How do you grip a surface that offers so little to hold? This site, on an antibiotic biosynthesis monooxygenase from Terriglobales, was mostly helical and rich in alanine, whose methyl group gives a partner little to pack against. Leucines and a phenylalanine supplied larger greasy patches, with charged side chains close by. A 70-residue minibinder had to fit both kinds of chemistry.

The target: MDHAVVLDVHMEAVPGRELELEKALLALVAPTREEPGCLTYLLHRNQEHSGRFLFYEKFRDQAALEAHLATSHFQKFAALRAAGNDPVAVVTVTKWNVVE

The starting binder: EEESKEDEKVANLLISYIYFIEPDNVFEKLKKRIDEKKAEKVLKVYIEIIKNGEKNFKKIYKKLKKVLEQ

Predicted complex (target, then binder):
Amino acid sequence: MDHAVVLDVHMEAVPGRELELEKALLALVAPTREEPGCLTYLLHRNQEHSGRFLFYEKFRDQAALEAHLATSHFQKFAALRAAGNDPVAVVTVTKWNVVE
Amino acid sequence: EEESKEDEKVANLLISYIYFIEPDNVFEKLKKRIDEKKAEKVLKVYIEIIKNGEKNFKKIYKKLKKVLEQ
Repeated sequence: MDHAVVLDVHMEAVPGRELELEKALLALVAPTREEPGCLTYLLHRNQEHSGRFLFYEKFRDQAALEAHLATSHFQKFAALRAAGNDPVAVVTVTKWNVVE
Repeated sequence: EEESKEDEKVANLLISYIYFIEPDNVFEKLKKRIDEKKAEKVLKVYIEIIKNGEKNFKKIYKKLKKVLEQ
């Protein structure tokens, strides 16, 4: 096994701000996929709850994930949360190991 | 002012670390962005947040911003 970082990120919108959150999350997708260390970056919306989202993410190593967090596109999303009108109610990050 | 905007960027980066990854070299990363004495104060607050298990974004942001403004 190499040292790939595999994670999923569950996010829930503040009620009534589901479209706002989706737009902000979608804005991350193309720039993140352009990062040299990004192997997978997939955004999903829950079939039954339109305010619930899941990212499936894979980065080549820990340094690649650290670089992702420092990018202008990720920091723009982080700043949106800091501005006092945070559309995110819940964030849960789960890390995974490749078994096979 | 420009220094206040950099403090916001440092706060946002540290919050991102708390949610996604806990780098072993946070102090070295801080020293690249803020002076060493400030970095020492900020690191103590960052470590305290992690030890307490705080995950409330607004609470974390307020604590980090406060120490960065000193």

All structures and outcomes here were computed, and none was tested experimentally. Each trial made one or more swaps in the binder's running best.

## Trial 1: S16T

S16, in the binder's first helix, lay against target L69 and F74. Applying S16T yielded a binder predicted to be looser, with no reliable pose. Threonine keeps the hydroxyl but adds a branching methyl, which may have crowded this spot or strained the helix.

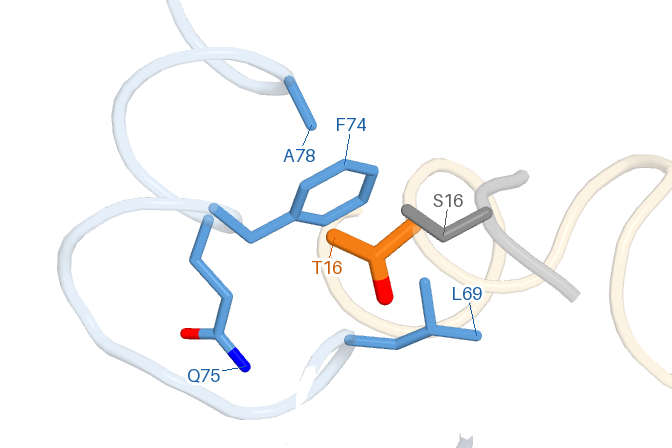
S16T near target L69, F74, Q75 and A78, with the old side chain gray, the new one orange and target residues blue. These views use one predicted model apiece and draw its polar contacts as dashes; some don't hold up in repeat predictions, and the text doesn't count them.

## Trial 2: I21W/F57D

The binder's loop residue I21 touched target Q62 and L65, while F57, in its fourth helix, rested on target R81 and A82. The binder bearing I21W/F57D badly underperformed the running best in the prediction and could not be placed confidently. Tryptophan may have been too bulky, or aspartate a poor replacement for a nonpolar ring; the pair left blame unresolved.

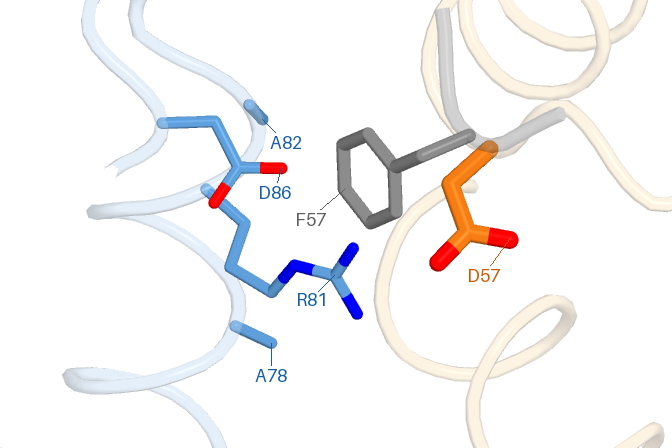
F57D, laid onto the earlier pose, near target A78, R81, A82 and D86.

## Trial 3: F20T/I34V

The binder's F20 reached from a loop to target V9, L69, F74 and V93, and its backbone hydrogen-bonded to target K95. I34, in another loop, had no lasting contact. F20T/I34V was predicted to benefit binding, and became the running best.

T20 kept the backbone bond and leaned on target L65 and L69. Binder S16 gained a hydrogen bond to the target's L69 backbone, I15 met target A78 and I21 met L69. Binder N12, I21 and P23 let go of target A78, Q62 and E66, respectively. Removing the ring perhaps let the binder settle differently, although V34, still away from the target, could have contributed.

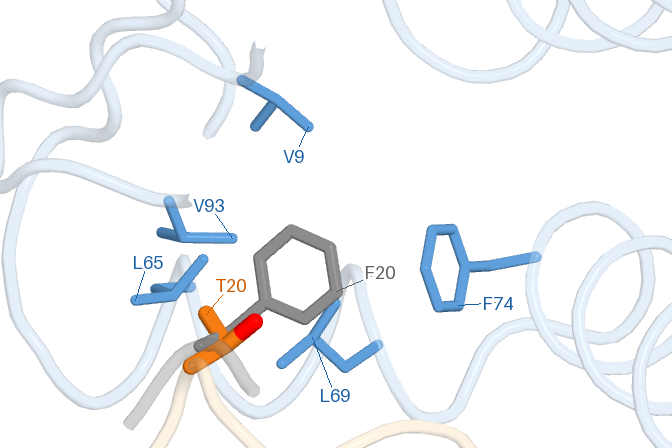
F20T near target V9, L65, L69, F74 and V93.

## Trial 4: N25R

N25, in the binder's second helix, touched target Q62. The model estimated that N25R boosted binding, and the swap was kept. R25 formed a salt bridge with target E66, probably because arginine has both the reach and the positive charge that asparagine lacks.

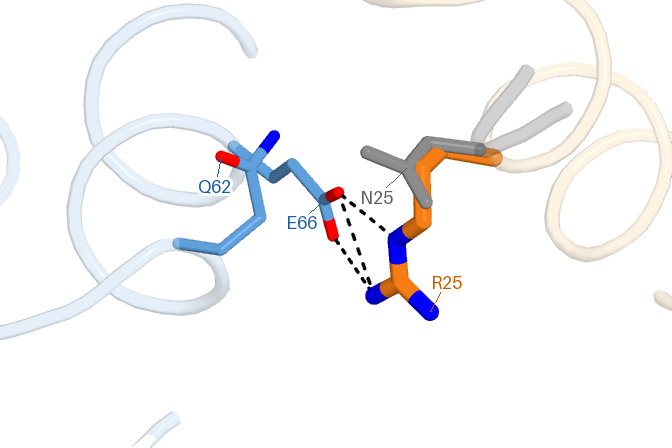
N25R beside target Q62 and E66.

## Trial 5: R25V

R25V replaced the binder arginine that paired with target E66. It yielded a predicted looser binder, so R25 stayed. Valine still touched E66 but could not form a salt bridge, suggesting that charge mattered more here than simple contact.

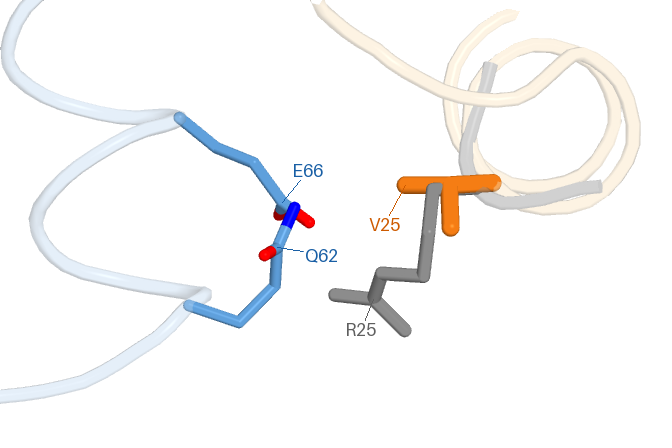
R25V beside target Q62 and E66.

## Trial 6: K55E/F57D

The binder's loop residue K55 grazed target R81 and V91, and F57 lay against R81. With K55E/F57D, the modelled binder fell far below the running best and lost its dependable pose. Two acids near an arginine might look attractive, but target D86 was also nearby. Repulsion, loss of the ring's packing, or both could have been responsible.

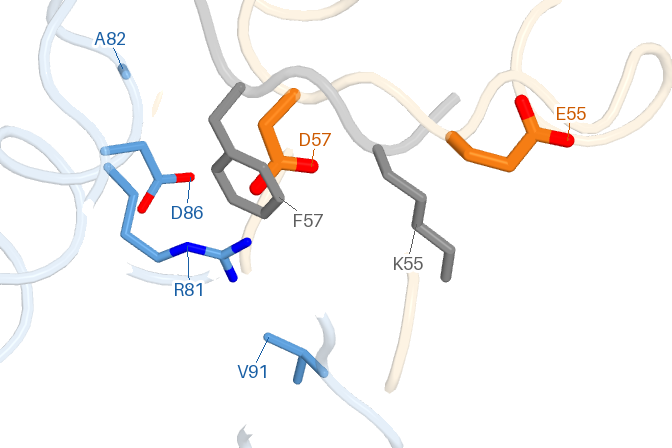
K55E/F57D near target R81, A82, D86 and V91.

## Trial 7: I21F

Binder I21 now nestled against target L65, E66 and L69. I21F was predicted to be highly detrimental to binding, and no convincing pose emerged. Both side chains are hydrophobic, so shape was the likely problem: a broad, rigid ring may not fit where isoleucine did.

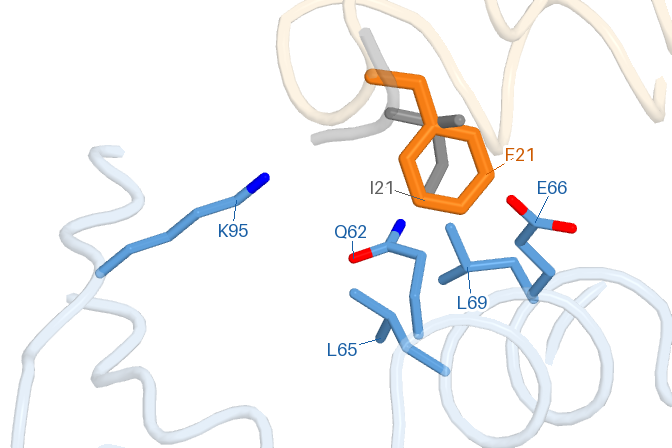
I21F among target Q62, L65, E66, L69 and K95.

## Trial 8: S16H/I21S

Binder S16 hydrogen-bonded to the target's L69 backbone and touched F74, while I21 covered target L65, E66 and L69. The model estimated that S16H/I21S greatly diminished binding, leaving the pose uncertain. Histidine may have overfilled serine's space, and serine would offer little of isoleucine's greasy surface. Either could have been enough.

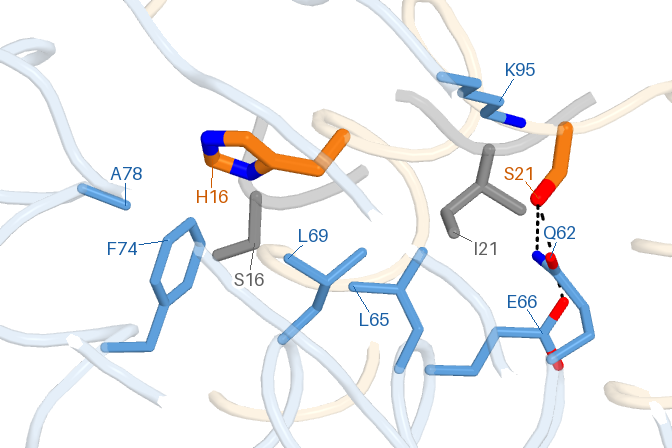
S16H/I21S near target Q62, L65, E66, L69, F74, A78 and K95.

## Trial 9: N12I/K29T

N12, in the binder's first helix, only brushed target Q75, while K29, in the second, made a salt bridge with target E66. N12I/K29T yielded a predicted tighter binder, which became the running best.

I12 settled against target Q75 and A79, whereas T29 hardly reached E66. Better nonpolar packing is a plausible explanation, and binder R25 may have made the lysine's bridge dispensable. Neither swap was tried alone, so the credit stayed shared.

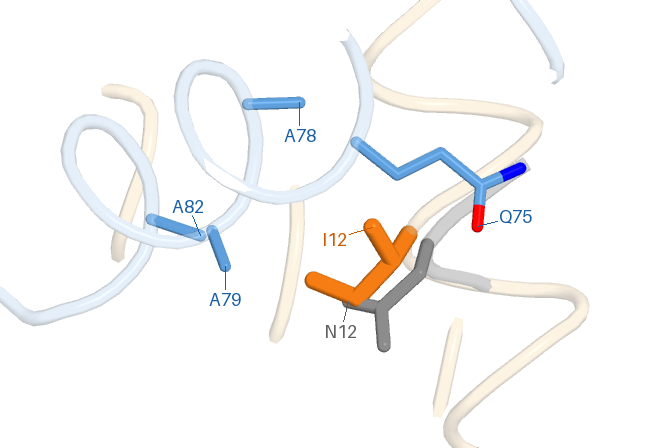
N12I near target Q75, A78, A79 and A82.

## Trial 10: E3L/N52K

Neither E3, near the binder's N-terminus, nor N52, in its third helix, touched the target consistently. The binder bearing E3L/N52K was predicted to underperform the running best by a wide margin.

The pose shifted. L3 met target A79, while K52 stayed clear. Binder I15 picked up target L69 and F74, and I18 reached V91, but I12 lost target Q75 and A79, and L13 lost A70. A new greasy residue may have drawn the binder into a poorer arrangement.

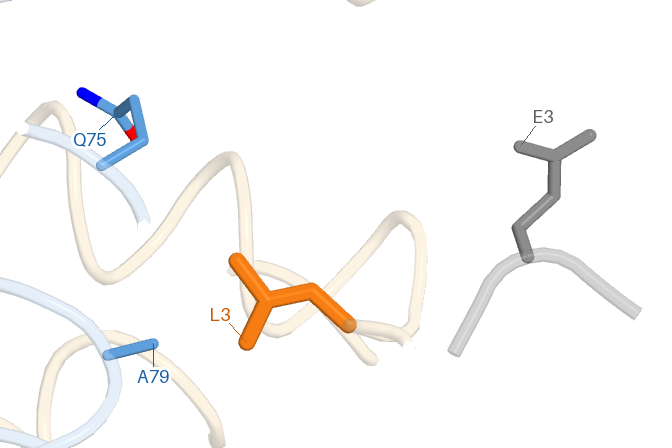
E3L near target Q75 and A79, with the old binder laid onto the new pose.

## Trial 11: N52K/K58R

Binder N52 was off the interface, and K58, in the fourth helix, touched target G84. N52K/K58R was predicted to be neutral for binding and was not kept. R58 retained G84 and hydrogen-bonded to the target's A83 backbone, K52 remained out of contact, and binder I15 lost target A78. The gain and loss may have offset each other.

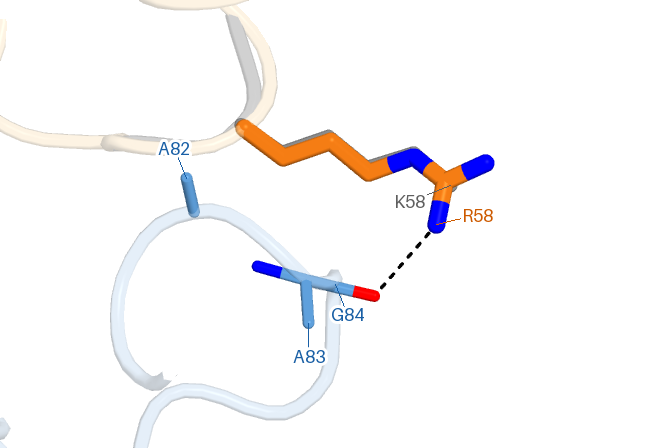
K58R beside target A82, A83 and G84.

## Trial 12: K58R

Here K58R alone replaced the binder lysine resting on target G84. The model estimated essentially no change in binding, so K58 stayed. R58 touched target A82 and G84 without the hydrogen bond, and either long, positive side chain seemed adequate. Comparison with trial 11 suggested that N52K did little, making E3L the likelier cause of trial 10's decline.

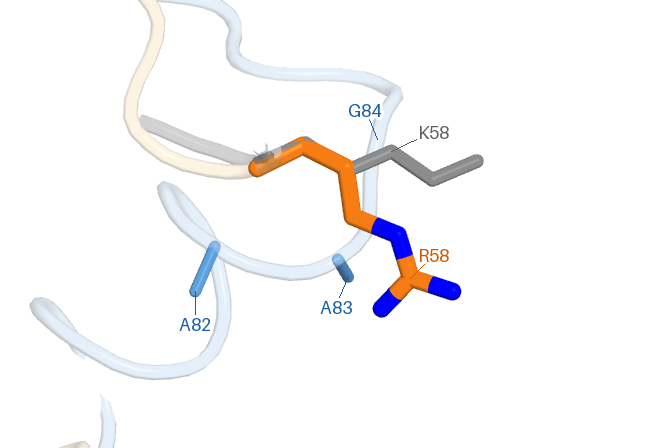
K58R on its own, beside target A82, A83 and G84.

## Trial 13: I21V

I21V removed one carbon from the binder side chain spanning target L65, E66 and L69. It yielded a binder predicted to be looser. V21 kept only E66. Binder I12 gained target A78, but I15 lost it, T20 lost target L69, and S16's hydrogen bond disappeared. Valine was apparently too short and phenylalanine too broad, suggesting a snug fit that also positioned neighboring residues.

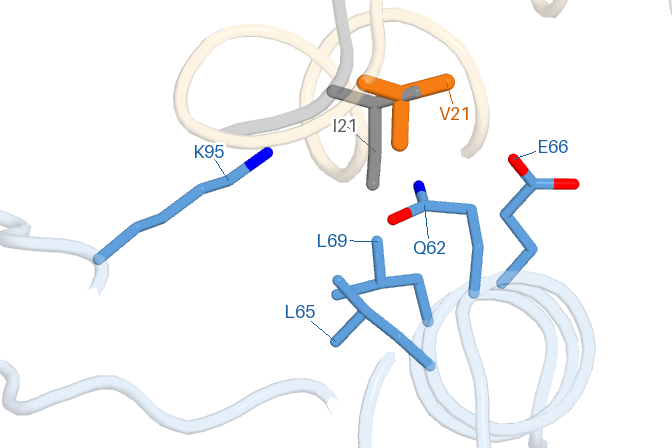
I21V among target Q62, L65, E66, L69 and K95.

## Trial 14: Y17F

Y17, in the binder's first helix, lay across target E66 and L69. The binder bearing Y17F performed like the running best in the prediction, and tyrosine was retained. F17 touched the same residues, so the ring probably did the work, with little help from the hydroxyl.

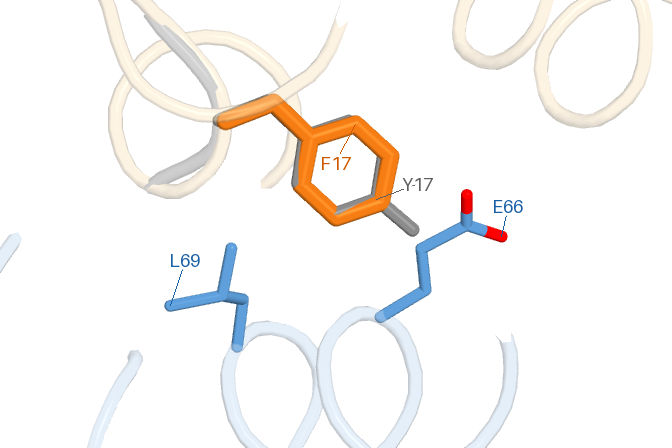
Y17F against target E66 and L69.

## Trial 15: I12W

Binder I12 sat against target Q75 and A79. I12W was predicted to be detrimental to binding and was dropped. W12 kept A79 but traded Q75 for target A82, which binder Y61 no longer touched. The large ring may have displaced a useful contact on this shallow alanine patch.

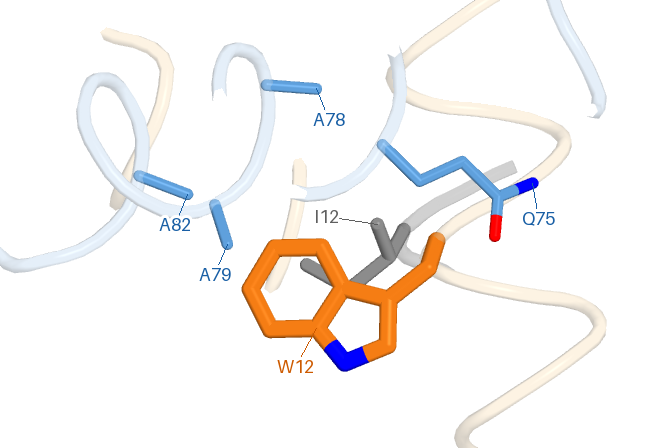
I12W near target Q75, A78, A79 and A82.

## Trial 16: L13W/F57D

Binder L13 touched target A70, and F57 rested on target R81. The model estimated that L13W/F57D sharply diminished binding, with no trustworthy pose. Tryptophan may have crowded the A70 contact. F57D was also a suspect, since every variant carrying it lost its pose, but it was never tested alone.

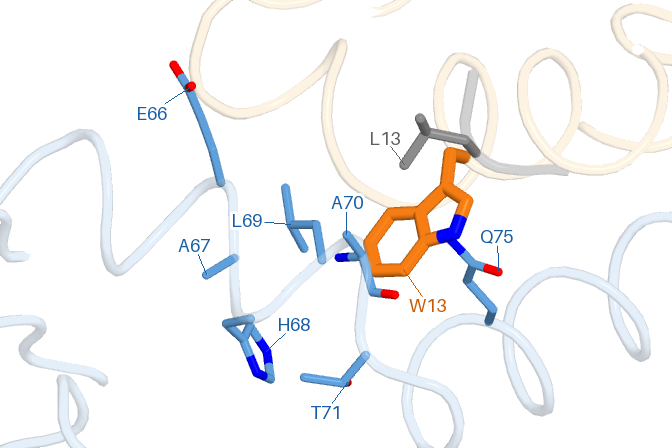
L13W, laid onto the earlier pose, near target E66, A67, H68, L69, A70, T71 and Q75.

## What this target wants

The overall best came from trial 9 and carried N12I/F20T/N25R/K29T/I34V. It was predicted to bind far better than the start, with a confidently modelled interface.

The final binder: EEESKEDEKVAILLISYIYTIEPDRVFETLKKRVDEKKAEKVLKVYIEIIKNGEKNFKKIYKKLKKVLEQ

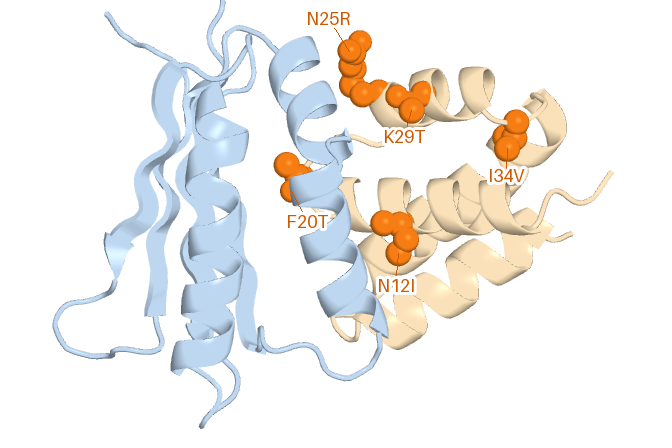
The final complex, with the target pale blue, the binder pale orange and side chains changed from the start as orange spheres.

The predictions favored a close fit around target L69. That meant a small serine at binder position 16, bonded to the target backbone, either tyrosine or phenylalanine at 17, and isoleucine at 21. Threonine at 20, adopted alongside I34V, touched L69 while preserving the backbone bond to target K95. Nearby, target E66 favored a long, positive partner at binder position 25.

The target's alanines were covered by medium-sized hydrophobic residues, binder I12, L13 and I15, and by Y61. Binder F57 rested on target R81, and either lysine or arginine served at 58.

The predictions argued against extra bulk at binder positions 16 and 21, shortening I21, tryptophan at 12 and removing the charge at 25. Paired swaps also cast doubt on tryptophan at 13, acids at 55 and 57, and leucine at 3. Overall, they favored side chains matched in size and charge to their patch of the target.